Substitutions in a minibinder against a bacterial lumazine synthase

A glutamate followed by a run of hydrophobic residues on one β-strand marks the binding site on the target, 6,7-dimethyl-8-ribityllumazine synthase from Bdellovibrio bacteriovorus. Nothing here has been measured in the laboratory: the structures and all changes in binding are computed predictions.

Target sequence: MGKIKVGVVTARWNQEITSKLEEGAISYLEACEDVEIFAALVPGAVEIPLACQAFLEAGCDGVVALGVVIRGDTSHYDYVCNSVTDGVTRLMLDYKKPIGFGVLTTENEEQALARAGGDHGNKGEEAAQVTMEMIGLTQEIPAAMKTALMLAKKAPAKAAKKPAKAAAKTQKKKKKVRK

Starting minibinder, 63 residues: MIELELTREEHAELIERLTARANANPGASLKHKISVEGNYLVVVNILKTKKGTEVYEVFIPLN

A model of the two together, with the target as the first chain:
């Protein structure tokens, strides 16, 4: 059942590496039940936020942003990294939806390859995992708080019956830490 | 693989049918790959079910 809509935005620049990030992300999402995947390529990392915005406006519940920015001889690297990070952060808060950040910002190509399916895992897969977790969490927090506030209203000064701990137990969800 | 040239409206109808089939088949997945090639919006729609994989590569003229 394709109930959760997830966008995947992949930059073509450094495509040998970014294709591995995309493969990791898509393979993870394909294993998730009830996920419909919308994948698009953009020219470079700077174009990532605008495509993320397009997916969010079209109704995606979350987006995975994938790219590779490798430091060169000039400050261009810093401007690109800041542009992508600032854009993604703004979108997440404006749309109140997660964008998993799988944009590698490294000193060299070897570092990027190591994180695109090499010795340090696949950052694309990790970004997809984070996206799915945050889709769930952003829904769970408001629901849990609404329940807790309703219970507080129903049990004013009287302590004859302790509030049910169901809301507190449902808030206690183990998070998986992946690297 | 099926290659089609469709209007946006015809493509929306195809997506509705593929979505309905995905929802009717437990474990099915539906994936869309979106790109621009020349004067076309290209959407590759991939439906995986227990019976196999169907691929619809759709070319939609850009306005």
């Amino acid at each position: 059942m394709g109930k959760i809509k997830v966008g995947v935005v992949t930059a073509r620049w450094n495509q040998e590496i970014t294709s591995k990030l995309e493969e990791g992300a898509i393979s993870y999402l394909e294993a998730c039940e009830d996920v419909e995947i919308f994948a698009a390529l953009v020219p470079g990392a700077v174009e990532i936020p605008l495509a993320c915005q397009a997916f969010l406006e079209a109704g995606c519940d979350g987006v995975v942003a994938l790219g590779v920015v490798i430091r060169g001889d000039t400050s261009h690297y810093d401007y690109v990294c800041n542009s992508v990070t600032d854009g993604v952060t703004r979108l997440m808060l404006d749309y109140k939806k997660p964008i998993g950040f799988g944009v590698l910002t490294t000193e060299n190509e070897e570092q990027a390859l190591a994180r695109a399916g090499g010795d340090h895992g696949n950052k694309g897969e990790e970004a997809a995992q984070v996206t799915m977790e945050m889709i769930g969490l952003t829904q769970e927090i408001p629901a849990a708080m609404k329940t807790a506030l309703m219970l507080a209203k129903k049990a004013p000064a009287k302590a004859a019956k302790k509030p049910a701990k169901a809301a507190a137990k449902t808030q206690k969800k183990k998070k998986k830490v992946r690297k | 693989m099926i290659e089609l040239e469709l209007t946006r409206e015809e493509h929306a109808e195809l997506i509705e049918r593929l979505t309905a089939r995905a929802n009717a088949n437990p474990g099915a997945s539906l994936k869309h790959k979106i790109s621009v090639e020349g004067n076309y919006l290209v959407v590759v729609n991939i439906l995986k079910t227990k019976k196999g994989t169907e691929v619809y590569e759709v070319f939609i003229p850009l306005n």

The glutamate is target E36. In the starting design, the binder's second strand pairs with the target strand through backbone hydrogen bonds, from binder L30, H32 and I34 to target I37 and A39. Binder K31 and K48 form salt bridges with E30 on a neighbouring target helix. Each round modifies the best design so far and is compared with it.

Round 1. With L30Y and I34V together in the binder's second strand, predicted affinity falls. Originally L30 lies against target E36 and I34 against target F55, whereas the variant cannot be placed reliably on the target. Tyrosine adds bulk and valine shortens a hydrophobic side chain, so either could disturb the fit, and this round does not separate them. Neither is kept.

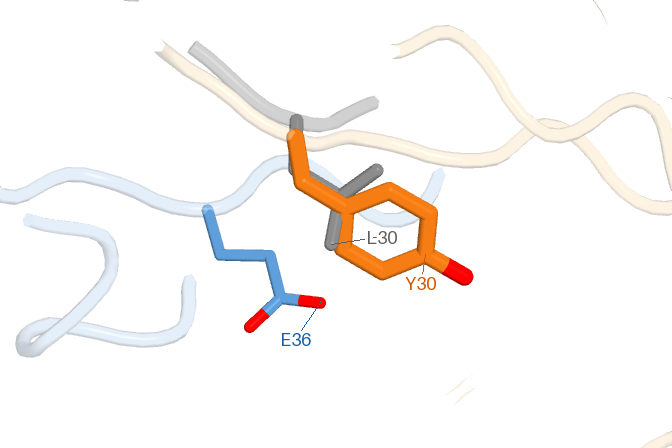
L30Y near target E36, overlaid on the earlier design's pose, with the old side chain in gray, the new one in orange and the target residue in blue. Only one of the repeated predictions is pictured each time, with dashes for its possible hydrogen bonds; only those that persist from model to model count as bonds in the text.

Round 2. T19V, in the binder's first helix, leaves predicted binding essentially unchanged. Threonine only grazes target E36, while the similarly sized but nonpolar valine rests against target M1. That contact appears to add little, and T19 stays.

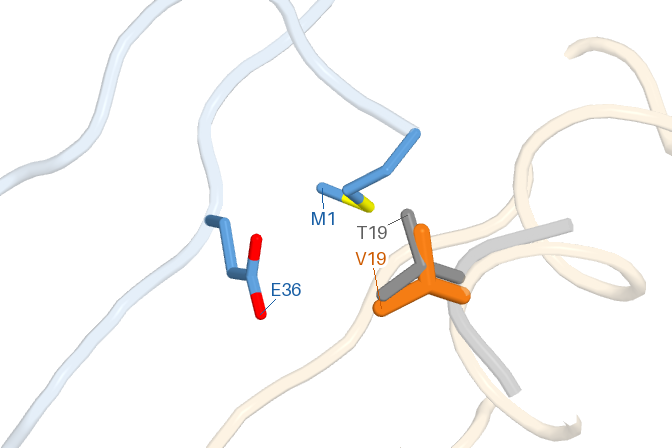
T19V with target M1 and E36.

Round 3. The substitution H32N, in the second strand, is predicted to weaken binding. Histidine hydrogen-bonds to target E36 and lies against both E36 and F38, while its backbone pairs with I37 and A39. The asparagine variant has no dependable bound arrangement. Asparagine can also form hydrogen bonds, but it probably lacks the reach and flat surface of the ring. H32 is retained.

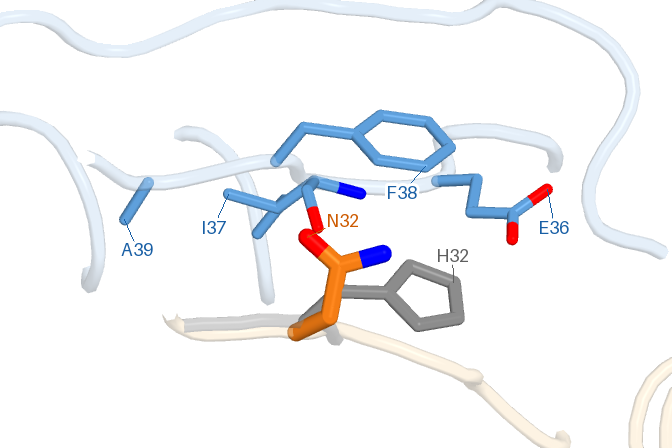
H32N overlaid on the earlier design's pose, with target E36, I37, F38 and A39.

Round 4. For L30F alone, the predicted effect is negative. Leucine sits against target E36 and bonds through its backbone to I37; with phenylalanine, the binder's position becomes uncertain. Taken with round 1, this suggests that a rigid aromatic ring fits poorly here, and the leucine remains.

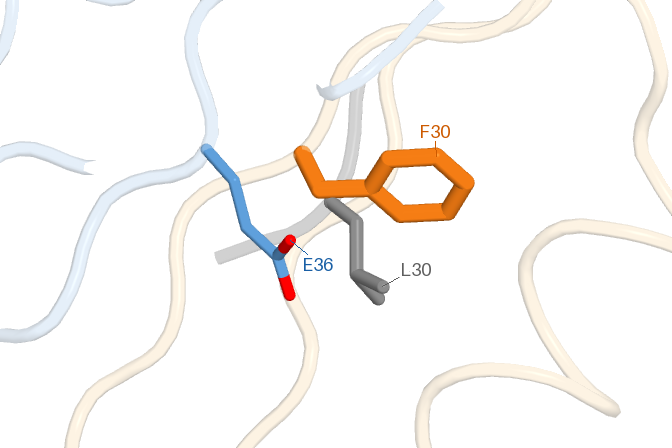
L30F overlaid on the earlier design's pose, beside target E36.

Round 5. I34R makes the modelled interaction weaker. Isoleucine meets target F55 and shares a backbone hydrogen bond with A39, but no trustworthy complex emerges for arginine. A long, charged side chain is plausibly a poor match for this hydrophobic patch. The substitution is dropped.

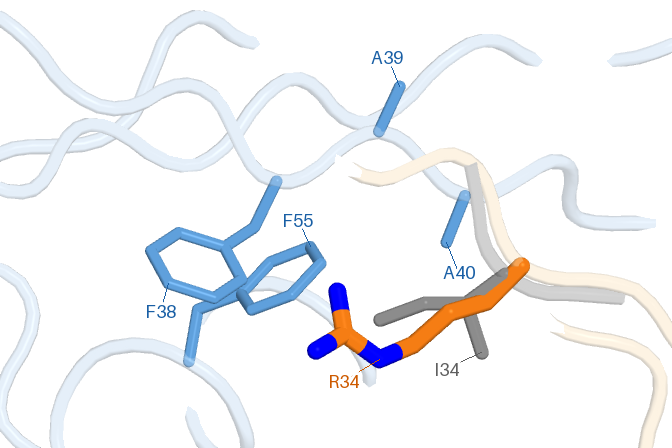
I34R overlaid on the earlier design's pose, with target F38, A39, A40 and F55.

Round 6. When H32K is combined with K48R, in the binder's third strand, predicted binding is reduced. Beforehand, H32 engages target E36 and F38, and K48 pairs with target E30. The variant's placement is too uncertain for new contacts to be assigned. K48R preserves the charge while H32K removes a ring, but their separate effects are unknown. The starting design is still the best design so far.

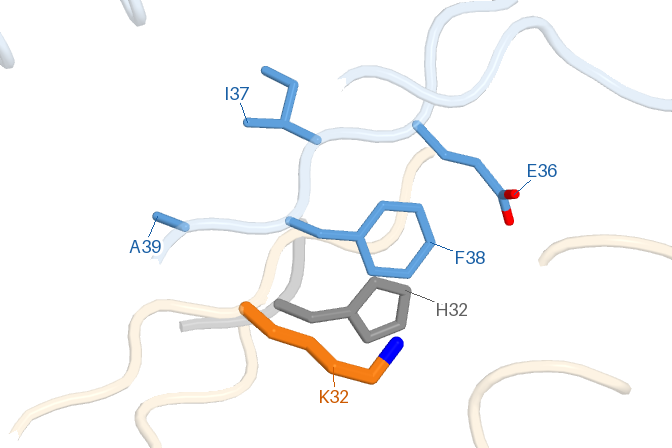
H32K with target E36, I37, F38 and A39.

Round 7. K33D reverses a charge on the second strand, and predicted affinity rises sharply. Lysine and aspartate alike only brush target A39, so direct contacts do not explain the gain. Elsewhere, binder S29 now meets target E30, binder K31 reaches target I26, and binder I34 touches target F38, although K31 loses its salt bridge to E30. The strand may settle differently, or a less positive binder may better suit this lysine-rich target. K33D is carried forward.

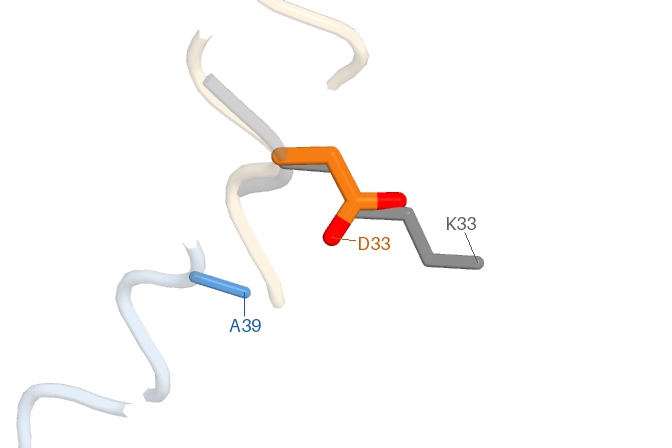
K33D with target A39.

Round 8. On this new background, L30R is predicted to weaken binding. Arginine preserves the contact with target E36 and the backbone bond to I37, and adds a salt bridge to E36. However, it also brings positive charge close to target K3, and binder I34 loses contact with target F55. Repulsion and lost hydrophobic packing may together outweigh the new ion pair. L30 is kept.

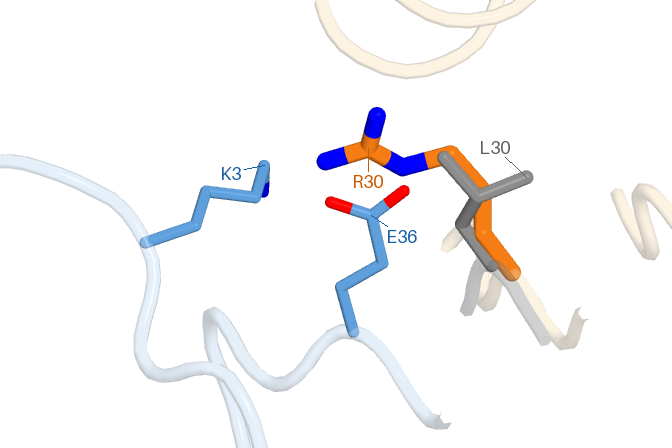
L30R with target K3 and E36.

Round 9. Predicted affinity falls with A28I, in the binder loop just before the second strand. Both alanine and isoleucine make only marginal contact with target K3, so the interface offers no clear reason. A bulky, β-branched residue might suit the loop's conformation less well. The alanine stays.

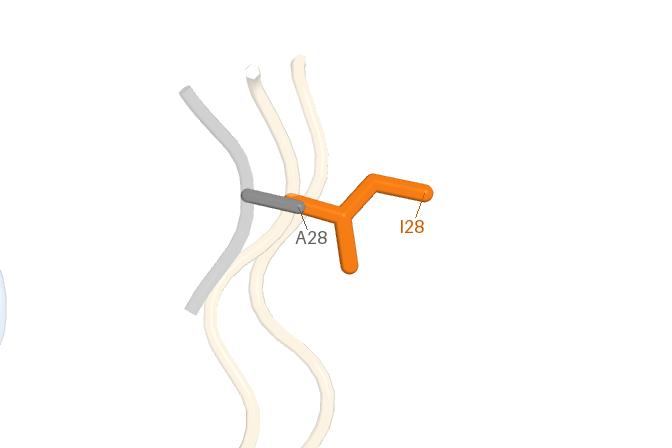
Close-up of the binder substitution A28I.

Round 10. With K31R, in the second strand, the modelled interaction gets stronger. Like lysine, arginine lies along target I26 and I37, and it also restores the salt bridge to target E30 that disappeared in round 7. Its longer side chain probably lets the hydrocarbon stem cover the isoleucines while the charged tip reaches the glutamate. The best design so far now carries K31R and K33D.

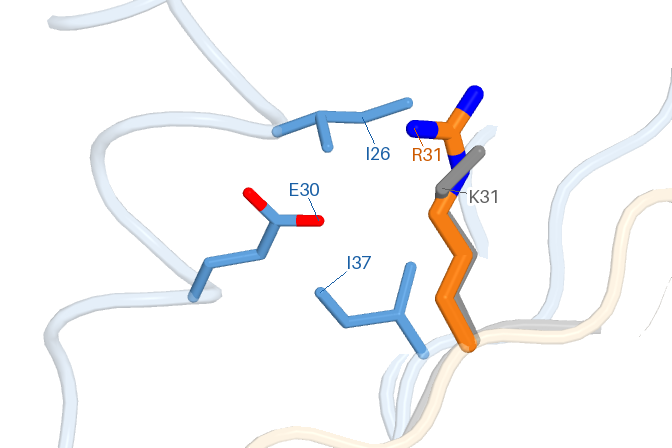
K31R with target I26, E30 and I37.

Round 11. The predicted effect of H32F is strongly negative. Histidine offers a ring to target F38 and a hydrogen bond to target E36, and the phenylalanine variant finds no well-defined position on the target. Phenylalanine has a ring but no polar side-chain atoms, which suggests that aromatic packing alone is insufficient here. It is not adopted.

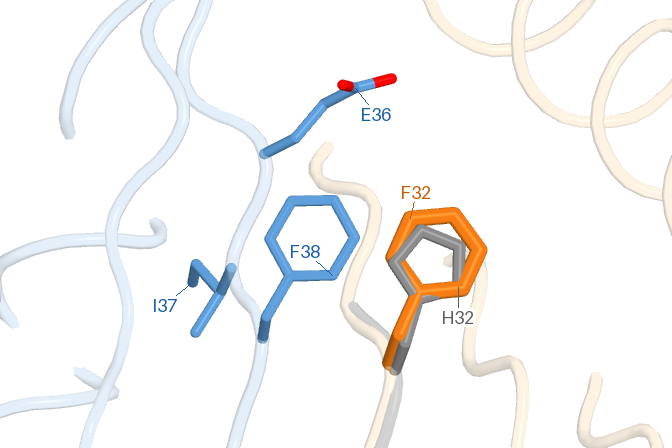
H32F with target E36, I37 and F38.

Round 12. R31I greatly reduces predicted binding. Isoleucine still touches target I37 and E30, but it loses the contact with I26 and cannot form the salt bridge. Binder S29 switches from resting against E30 to hydrogen-bonding with it, apparently without making up the loss. Length and positive charge both seem useful at this position, and R31 is retained.

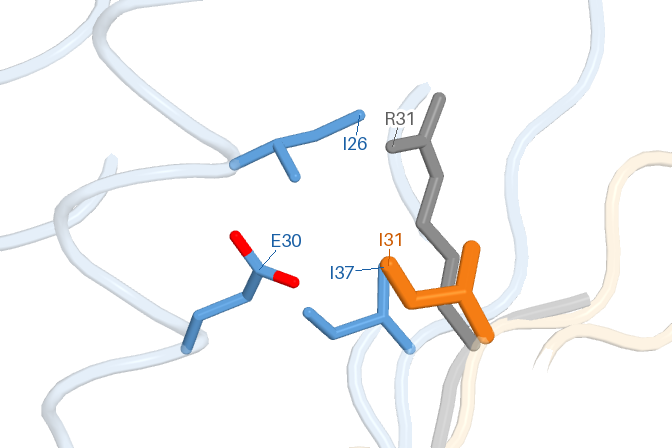
R31I with target I26, E30 and I37.

Round 13. After H32Q, predicted affinity falls steeply. The complex can no longer be modelled with confidence, so it is unclear what replaces the histidine's contacts with target E36 and F38. Glutamine offers hydrogen bonding at a similar reach but has no ring. Together with the asparagine, lysine and phenylalanine variants, this points to a preference for a side chain that is both aromatic and polar. H32 stays.

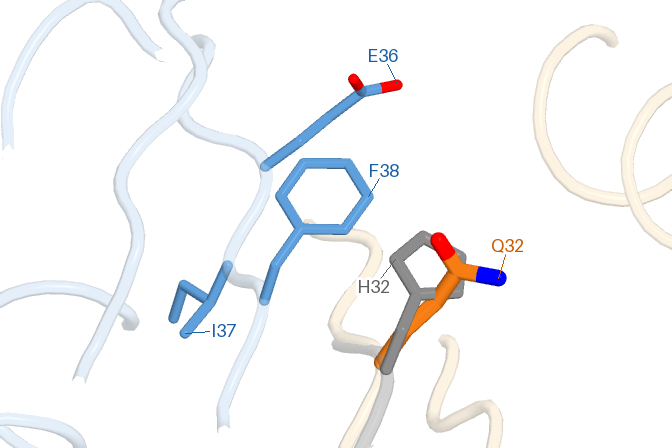
H32Q with target E36, I37 and F38.

Round 14. I15L, in the first helix, has a roughly neutral predicted effect. Isoleucine is just within reach of target E36, and leucine makes no persistent contact with the target. A conservative exchange at the rim of the interface seems to matter little, and it is not carried forward.

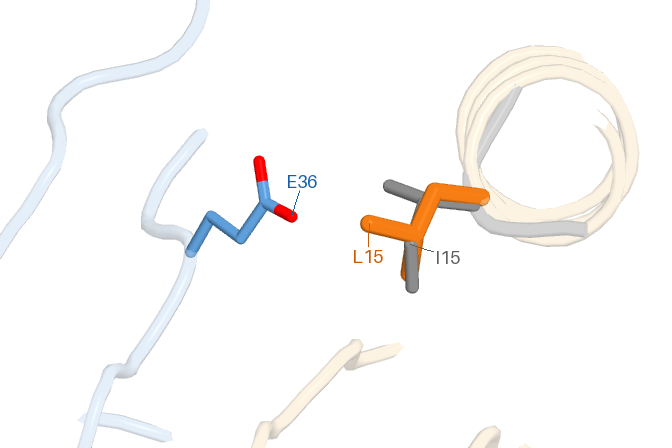
I15L with target E36.

Round 15. T19R and N23R place arginines one turn apart on the first helix, and predicted binding is improved. Where T19 only skims target M1 and E36, R19 lies against E36 and forms a salt bridge with it. R23 maintains the contact with target M1 but gives up the asparagine's hydrogen bond to the M1 backbone. The new ion pair is a plausible contributor, and one that valine could not supply in round 2, but neither arginine is tested alone. Both join the best design so far.

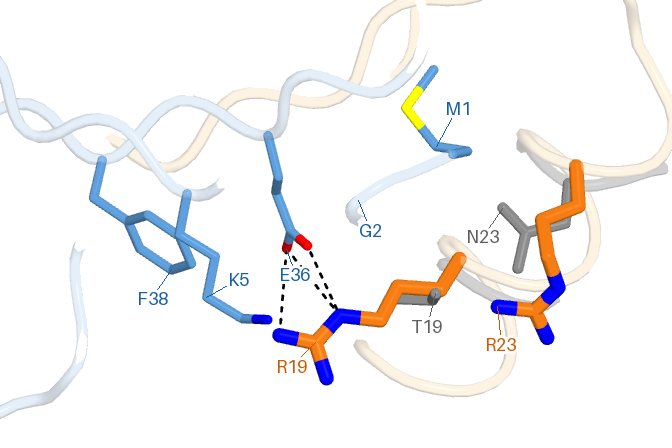
T19R and N23R with target M1, G2, K5, E36 and F38.

Round 16. Predicted binding is about the same with E10Q, also in the first helix. Neither glutamate nor glutamine has a lasting contact with the target, which is consistent with this charge having little influence on the interface. E10 is left in place.

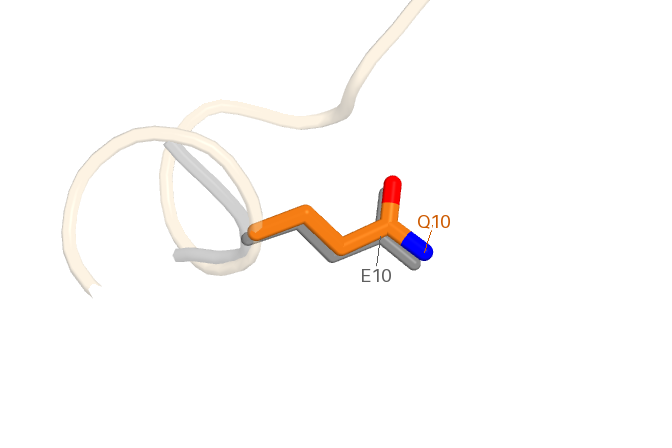
Close-up of the binder substitution E10Q.

The best design overall is that of round 15, which carries T19R, N23R, K31R and K33D. Its predicted binding is far stronger than that of the starting design, and its interface is modelled with confidence.

Final sequence: MIELELTREEHAELIERLRARARANPGASLRHDISVEGNYLVVVNILKTKKGTEVYEVFIPLN

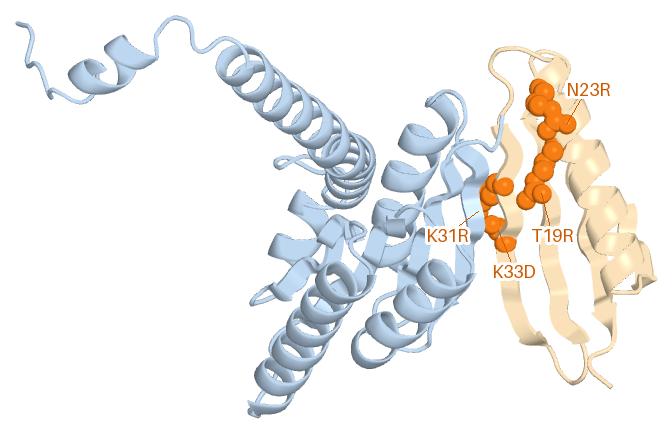
The whole final complex, with the target in pale blue, the binder in pale orange and the side chains that differ from the start as orange spheres.

Against this target, the predictions favor a binder strand whose positions 30, 32 and 34 pair with the backbone of target I37 and A39. Histidine is preferred at 32, where it hydrogen-bonds to target E36 and lies against F38; every variant replacing it has weaker predicted binding. Medium-sized aliphatic side chains suit the flanking positions, with leucine at 30 against target E36 and isoleucine at 34 against the target's phenylalanines (F55 at the start, F38 in the final model). Aspartate is strongly favored over lysine at 33, for reasons the contacts leave open.

Around this strand, the predictions favor long, positive side chains near the target's glutamates. Binder R31 covers target I26 and I37 and can reach E30, although in the final model the salt bridge to E30 comes from binder K48. On the helix, arginines at 19 and 23 are favored as a pair, meeting target E36 and M1 respectively. The changes to avoid, on the same predicted evidence, are aromatic rings at 30, positive charge at 30 near target K3, arginine at 34, a short hydrophobic residue at 31, isoleucine in the loop at 28, and loss of the histidine at 32.